# Shaping a minibinder for phosphatidylethanolamine-binding protein

The target is a phosphatidylethanolamine-binding protein. Its site is a largely nonpolar surface formed by helical and loop segments near the start of the chain, together with loops from farther along.

Target sequence: MLENVPRPIGKAMSGLRAGLDEIVYRAAAMAEVPETITLHSPAFSDGAAIPARFTADGEGASPPLTWHGVPPGSRLVLIAEDPDTPAPEPFVHCIVLDLPGRDEGLGLGELASPAGSGLHHRLGRNSFLKAQYLPPDPPKGHGPHRYVFQLFALDRALALDGVPGRTEVVEAMRGHVLAKGMLIGTYERP

Starting binder, 64 residues: NLPIFRKLRKTLRLIADFYEEHGQLKKAKEIREFLKVVSPYNKKHIKKIYSYIPEFLMFVYFNL

The two are predicted to dock like this:
């Protein structure tokens, strides 16, 4: 739990951030992809604070998400990233593969735990090298972090074995993304 | 950028102190010795400074 990072260390890092330009959504390969997917949450508005229950300070459940404008017959990939991590690259909180290509959503906790809800999506490798959803868990005193949920509609299912990470997924998506959308929630431990 | 470099050095000094306090004496010494020779104009040095931060965050996450 990063709540145990001493506040003086978090504060010393406050200006050290990967940057929004480094998220998958903003990669060169994504530059010409239409931003026609609407992605939102019934739990928080775009740019607003994520309720503590969806963070490491609460239950840590994945937030409910809904989306519209998905091209028929597509396949969806979702990537949750924190571009405000004190590192050169965004921290990957979750990679979700094999979402069906239709307007729908995921209820509370369903993104992180598909099998318990009869769902068939699978998780890729996060920045801690696990097939897991990591809730927001920013260092104390570092300042606000943005958690960017990014949805990509592909012209095909990705043929990736095992637990692929960000690099494998981004390369496999290259040239195959029909549409994209994103939702930003924020969280801070003062 | 010199202001960023100063923040990175301060951060690593605090991280080294934290490691020492938690029994990670070899890691603390490693960081302190690196800080004696680090240059803001050496790209490999800057990359190495940045690598210490996620390593520290993983240490805290998995051990504390």
């Amino acid at each position: 739990m990063l709540e145990n990072v001493p506040r003086p260390i978090g504060k010393a890092m406050s200006g050290l951030r990967a940057g929004l330009d480094e998220i998958v959504y903003r990669a060169a390969a994504m530059a010409e992809v239409p931003e026609t997917i609407t992605l939102h949450s019934p739990a928080f508005s775009d740019g607003a604070a994520i309720p503590a229950r969806f963070t490491a300070d609460g239950e840590g459940a994945s937030p409910p998400l809904t989306w519209h404008g998905v091209p028929p017959g597509s396949r969806l990939v979702l990537i949750a990233e924190d571009p405000d991590t004190p590192a050169p690259e965004p921290f990957v909180h979750c990679i979700v593969l094999d979402l069906p290509g239709r307007d729908e959503g995921l209820g509370l906790g369903e993104l992180a735990s598909p099998a318990g809800s009869g769902l068939h999506h699978r998780l890729g490798r996060n920045s801690f090298l696990k097939a897991q959803y990591l809730p927001p868990d920013p260092p104390k005193g570092h300042g606000p972090h943005r958690y960017v949920f990014q949805l990509f509609a592909l012209d095909r299912a990705l043929a990736l074995d095992g637990v692929p990470g960000r690099t494998e997924v981004v390369e496999a998506m290259r040239g195959h993304v029909l549409a994209k959308g994103m939702l930003i929630g924020t969280y801070e431990r003062p | 950028n010199l202001p960023i470099f100063r923040k990175l050095r301060k951060t690593l000094r605090l991280i080294a102190d934290f490691y020492e306090e938690h029994g990670q004496l070899k890691k603390a010494k490693e960081i302190r010795e690196f800080l004696k020779v680090v240059s803001p104009y050496n790209k490999k040095h800057i990359k190495k400074i940045y690598s210490y931060i996620p390593e520290f965050l993983m240490f805290v996450y998995f051990n504390l």

The binder's helix 1 lies against target P6, I9, A12, M13 and L16. Helix 3 meets the target's first few residues, along with target I9, P86, P88 and F128.

All structures and changes in binding here are computed, not measured. Each variant is made from the best design so far, called the template, and compared with it. Residues belong to the binder unless marked as the target's.

## 1. L14->I

How is predicted binding affected by L14->I in helix 1?

Result: Very negatively, so the template stays. Both side chains touch target I9, and K7 even gains contact with target L16, so the contacts do not explain the loss. Isoleucine branches closer to the backbone and may fit this helical position poorly.

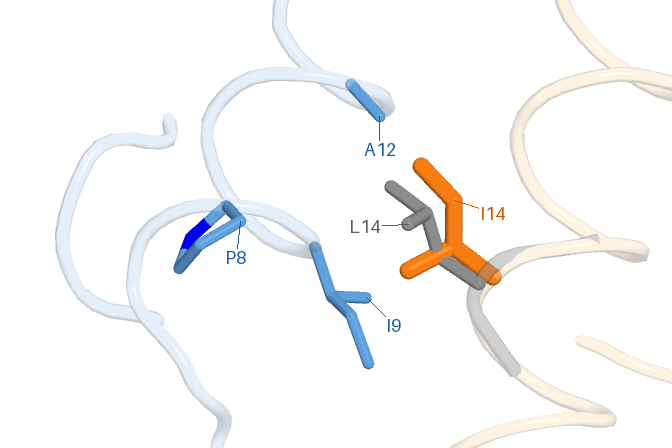
L14->I near target P8, I9 and A12, with the old side chain gray, the new one orange and target residues blue. Throughout, dashed lines are the polar contacts of just the one model drawn; a bond that most other predictions lack is treated as absent in the text.

## 2. L64->F

Should we expect L64->F, at the binder's tail, to leave binding intact or change it?

Result: Leave it about intact, by prediction, and the template stays. Either residue rests against target N4 and hydrogen-bonds to it through the backbone, which may explain the tolerance.

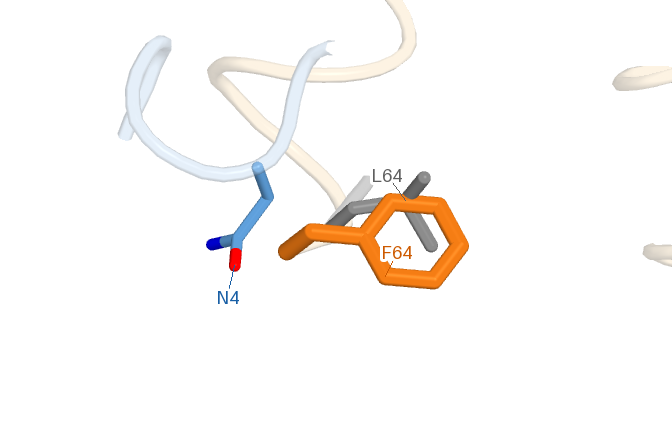
L64->F beside target N4.

## 3. I4->T/K7->A

Is I4->T/K7->A, in helix 1, predicted to improve on the template?

Result: Yes, and it becomes the template. Position 4 grazes target L16 before and after. K7 brushes target A12, S14 and G15, while A7 brushes target A12 and L16. Smaller side chains may suit this rim, though neither substitution is tested alone.

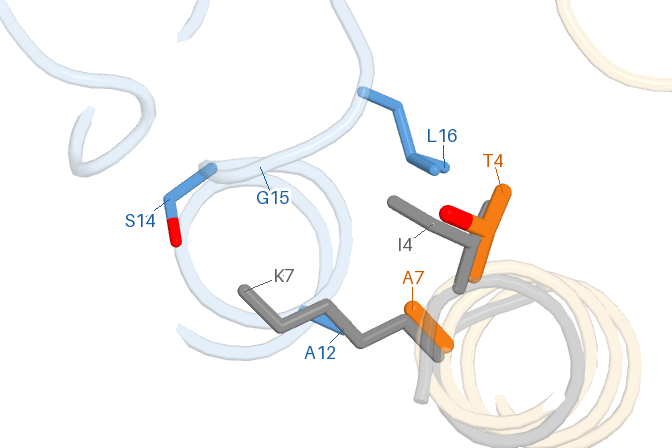
I4->T/K7->A near target A12, S14, G15 and L16.

## 4. L14->E/F18->Y

Is L14->E/F18->Y, in helix 1, likely to gain or lose affinity?

Result: Likely to lose a great deal, so it is dropped. In the template, L14 sits against target P8 and I9, and F18 against target P6. The variant cannot be placed reliably. Burying a charge or a hydroxyl on this nonpolar patch is plausibly costly.

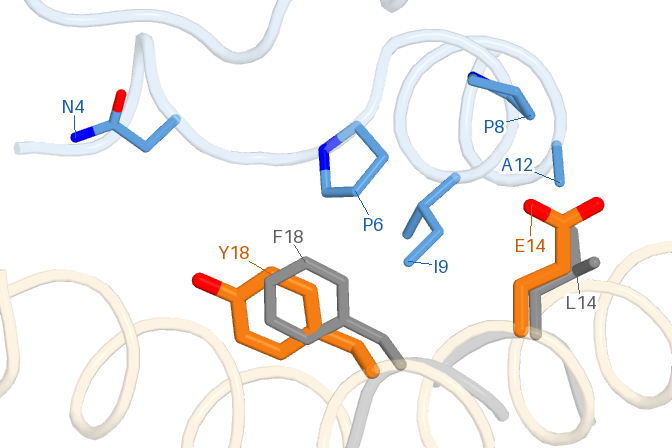
L14->E/F18->Y near target P6, P8 and I9.

## 5. L14->K/L57->M

Does predicted binding drop with L14->K/L57->M?

Result: Yes, steeply, and the template stays. L14 covers target P8 and I9, while L57 in helix 3 meets target L2. The variant's own contacts are uncertain. A charge at position 14 is again a suspect, but the methionine may contribute.

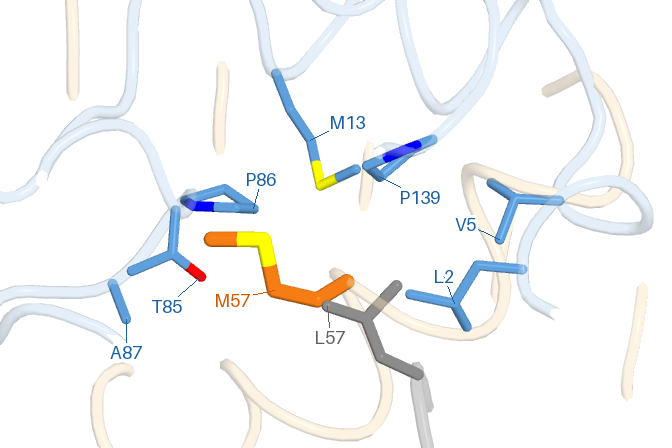
L57->M, overlaid on the template's pose, near target L2, V5 and P86.

## 6. P3->K/T11->S/M58->R

Suppose someone swaps in P3->K/T11->S/M58->R. Is that an upgrade for predicted binding?

Result: Yes, an upgrade, and all three carry forward. In helix 1, position 3 has no lasting target contact either way. T11 leans on target M13, whereas S11 hydrogen-bonds to the backbone of target A12, as T11 does in the starting design. In helix 3, R58 keeps methionine's contact with target F128, and arginine can pair well with aromatic rings. F18 also regains target I9. The credit cannot be divided among the substitutions.

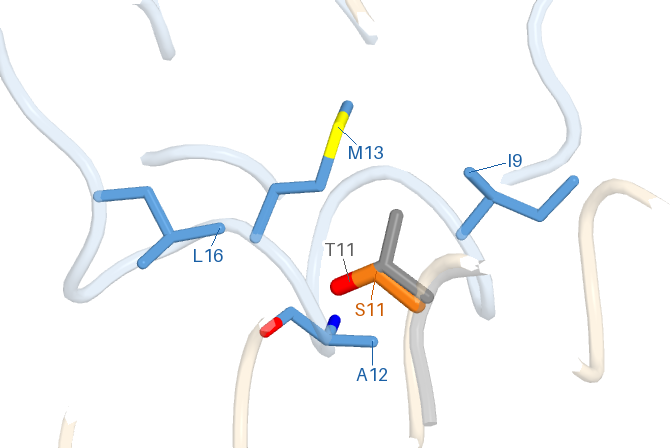
T11->S near target I9, A12, M13 and L16.

## 7. V38->A

How is predicted binding affected by V38->A, in a loop?

Result: It isn't, really, and the template keeps V38. Neither residue holds a contact with the target, which fits the neutral outcome.

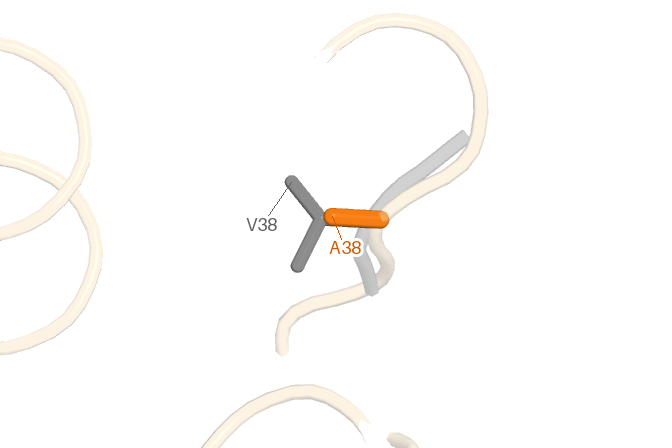
V38->A, with no target residue close enough to draw.

## 8. L8->F/F18->Y

Should we expect L8->F/F18->Y, in helix 1, to preserve binding or change it?

Result: Change it, much for the worse in the prediction, so it is set aside. F8 meets target L16 as leucine does. Y18 keeps target P6 but loses target I9. Farther away, V60 leaves target L2 and L64 loses its hydrogen bond to target N4, suggesting that added bulk shifts how the binder sits.

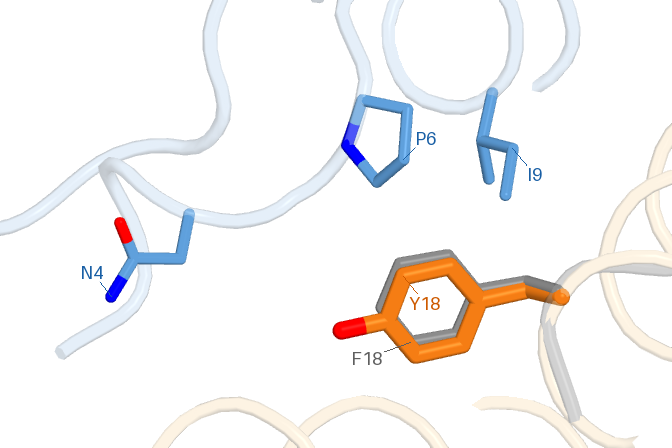
F18->Y near target N4, P6 and I9.

## 9. L8->F/F18->L/Y50->H

Is L8->F/F18->L/Y50->H predicted to be an improvement?

Result: No, a long step backward, and the template stays. Position 8 still touches target L16, and position 18 still touches target P6 and I9. In helix 3, H50 retains target P88 but gives up target A87. F8 is shared with the previous variant, making it a suspect without isolating it.

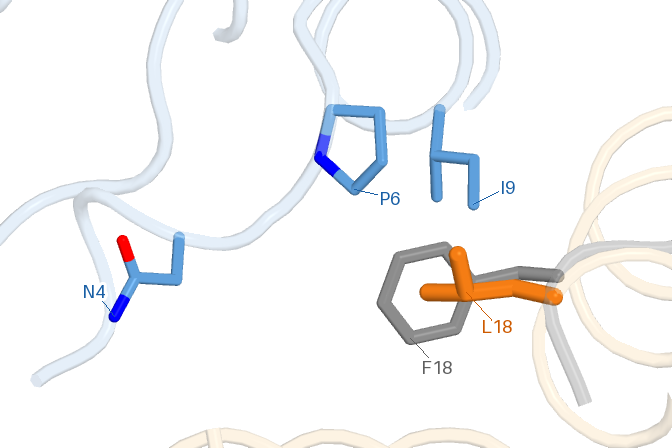
F18->L near target N4, P6 and I9.

## 10. L8->W/I15->L/R58->K

Is L8->W/I15->L/R58->K likely to gain or lose affinity?

Result: Likely to lose heavily, so none is kept. The template sets L8 against target L16, I15 of helix 1 against target I9, and R58 against target F128. No trustworthy arrangement emerges for the variant. Tryptophan may crowd position 8, though the other substitutions could also matter.

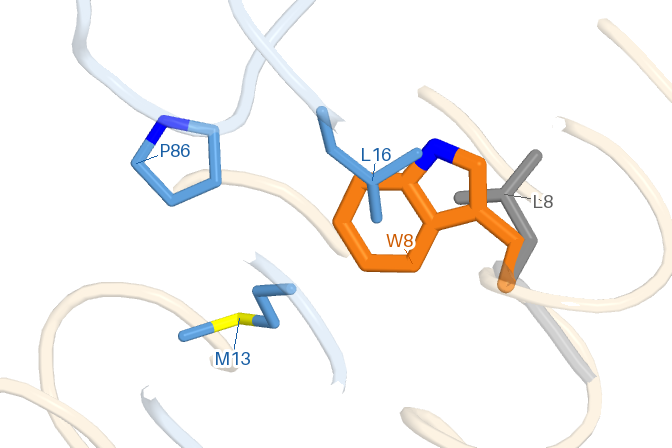
L8->W, overlaid on the template's pose, near target M13, L16 and P86.

## 11. V37->I/P54->G

Does predicted binding drop with V37->I/P54->G?

Result: No, it climbs, giving a new template. Position 37 in helix 2 stays off the interface, and G54 in helix 3 gives up proline's faint touch on target A87. L14 gains target P8 and Y50 gains target P86, while S11 loses its hydrogen bond and I53 leaves target M13. Removing a rigid proline may let the helix settle differently, but I37 could help too.

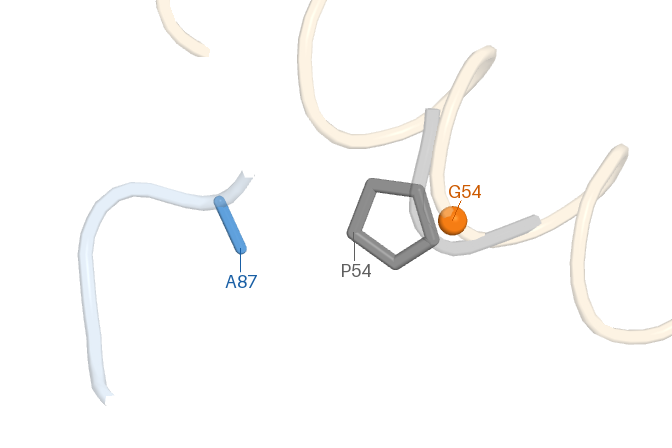
P54->G beside target A87.

## 12. A7->Q/Y50->A

Suppose someone swaps in A7->Q/Y50->A. Does that upgrade predicted binding?

Result: No, it is a downgrade and is not kept. Y50 spans target P86, A87 and P88, whereas A50 reaches only the last. A7 rests on target L16, while Q7 merely skims target A12. S11 now touches target A12 and I53 touches target M13, but these gains apparently do not make up for the lost packing.

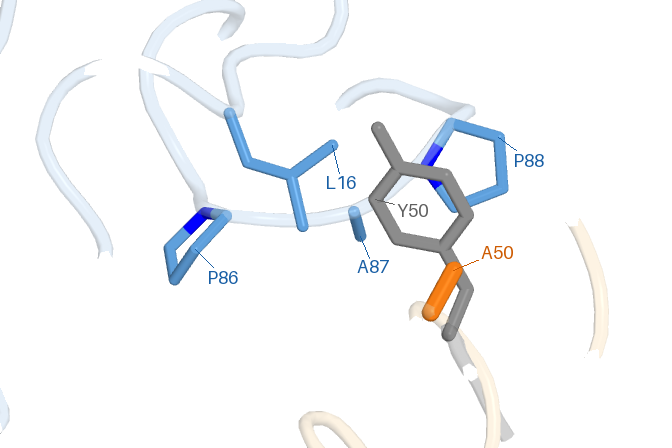
Y50->A near target L16, P86, A87 and P88.

## 13. N1->D

How is predicted binding affected by N1->D, at the binder's tip?

Result: Hardly at all, so the template stays. Neither residue engages the target steadily. L14 loses contact with target P8, at no evident cost.

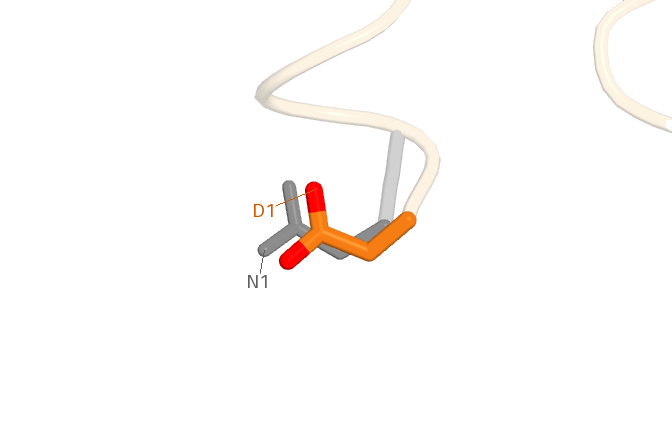
N1->D, with no target residue near enough to show.

## 14. I49->A

Should we expect I49->A, in helix 3, to leave binding intact or change it?

Result: Change it for the better, by prediction, and this becomes the template. Neither side chain has a stable target contact, yet S11 recovers its hydrogen bond to the backbone of target A12. The effect is presumably indirect, perhaps through how the binder's helices fit together.

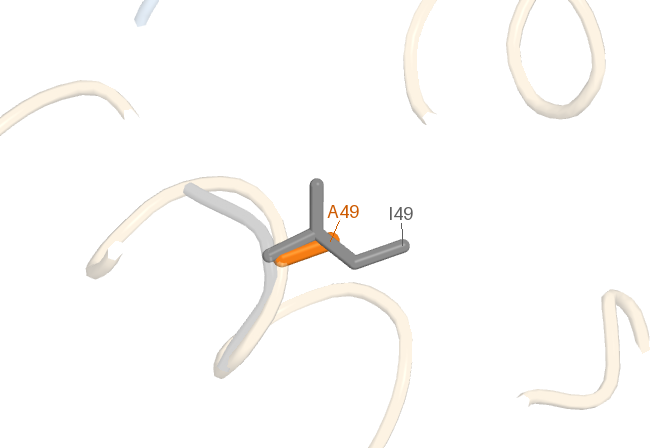
I49->A, with no target residue close enough to draw.

## 15. I53->V/F56->R/L57->M

Is I53->V/F56->R/L57->M, all in helix 3, predicted to beat the template?

Result: No, it falls far behind and is discarded. In the template, I53 meets target P86, F56 covers target V5 and I9, and L57 bridges target L2 and P86. The variant has no dependable placement. Arginine facing nonpolar side chains is a plausible cause, though it is not tested alone.

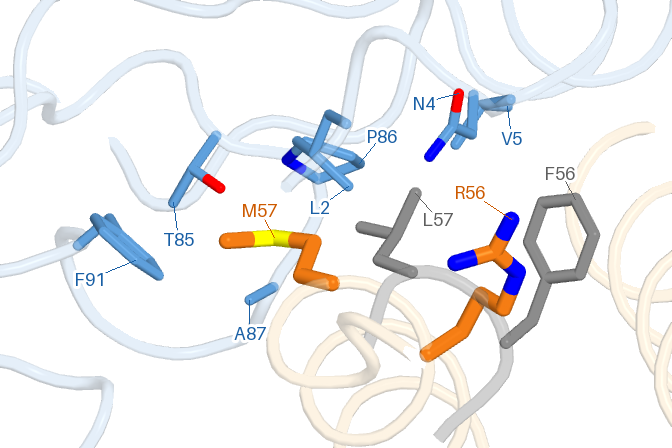
F56->R/L57->M, overlaid on the template's pose, near target L2, V5 and P86.

## 16. K10->M/Y50->M/F62->I

Is K10->M/Y50->M/F62->I likely to gain or lose affinity?

Result: Likely to lose a lot, so the template stays. Position 10 in helix 1 keeps target A12. In helix 3, M50 keeps target A87 and P88 but loses target P86, I62 loses target F128, and Y61 slips off target L2. L64 gains packing against target N4. The aromatic rings at positions 50 and 62 may offer surface that their replacements cannot.

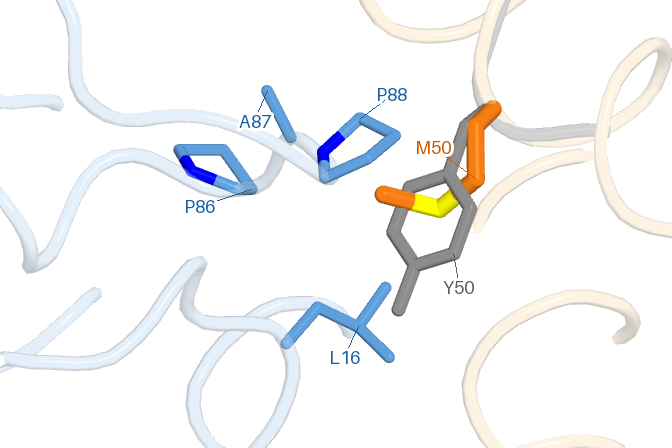
Y50->M near target L16, P86, A87 and P88.

## 17. R58->A/V60->F/L64->M

Does predicted binding drop with R58->A/V60->F/L64->M?

Result: Yes, it drops, and the template stays. A58 no longer reaches target F128. In helix 3, F60 keeps target N4 and V5, trades target L2 for target P6, and adds a backbone hydrogen bond with target M1. M64 preserves the bond to target N4. Meanwhile L14 loses target P8 and F18 loses target I9, so the larger ring may be displacing helix 1.

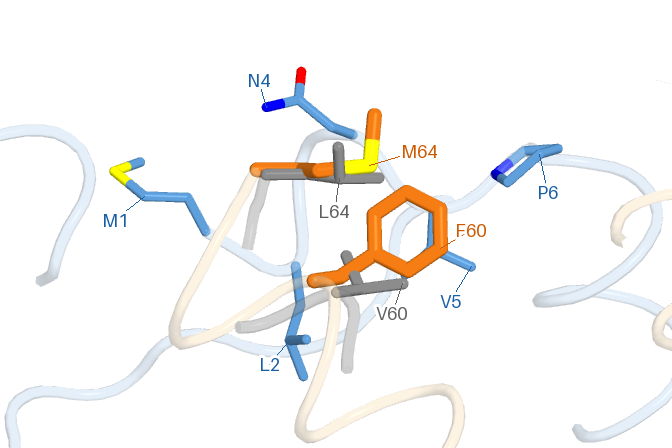
V60->F/L64->M near target M1, L2, N4, V5 and P6.

## The final design and what the target wants

The best design is variant 14, carrying P3->K/I4->T/K7->A/T11->S/V37->I/I49->A/P54->G/M58->R. It is predicted to bind far better than the start, with a confidently modelled interface.

Final sequence: NLKTFRALRKSLRLIADFYEEHGQLKKAKEIREFLKIVSPYNKKHIKKAYSYIGEFLRFVYFNL

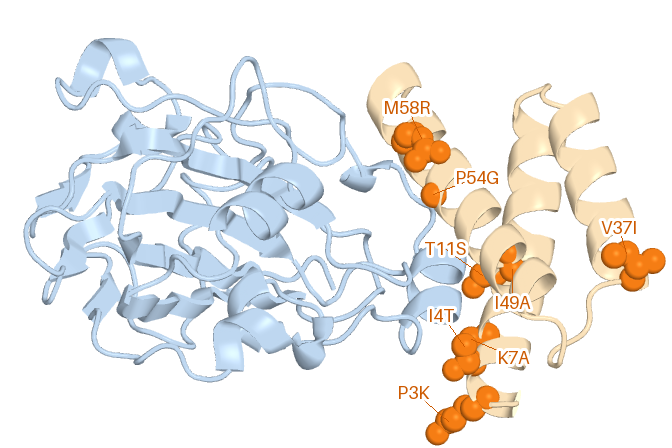
The final complex, with the target pale blue, the binder pale orange and side chains that differ from the start as orange spheres.

On helix 1, the predictions favor a nonpolar face: L8 against target L16, with L14, I15 and F18 around target I9. Small residues accompany it, A7 at the rim and S11 bonding to the backbone of target A12.

On helix 3, they favor aromatic Y50 across target P86 to P88, and hydrophobic I53, F56, L57 and V60 over target L2, V5, I9 and P86. Long R58 and aromatic Y61 and F62 gather around target F128. Alanine is favored over isoleucine at position 49, away from direct contact, while position 64 accepts leucine or phenylalanine.

The clearest thing to avoid is isoleucine in place of L14. Variants with combined substitutions also argue, less directly, against charges at positions 14 and 56, bulky rings at 8 and 60, and replacing F18, Y50 or F62.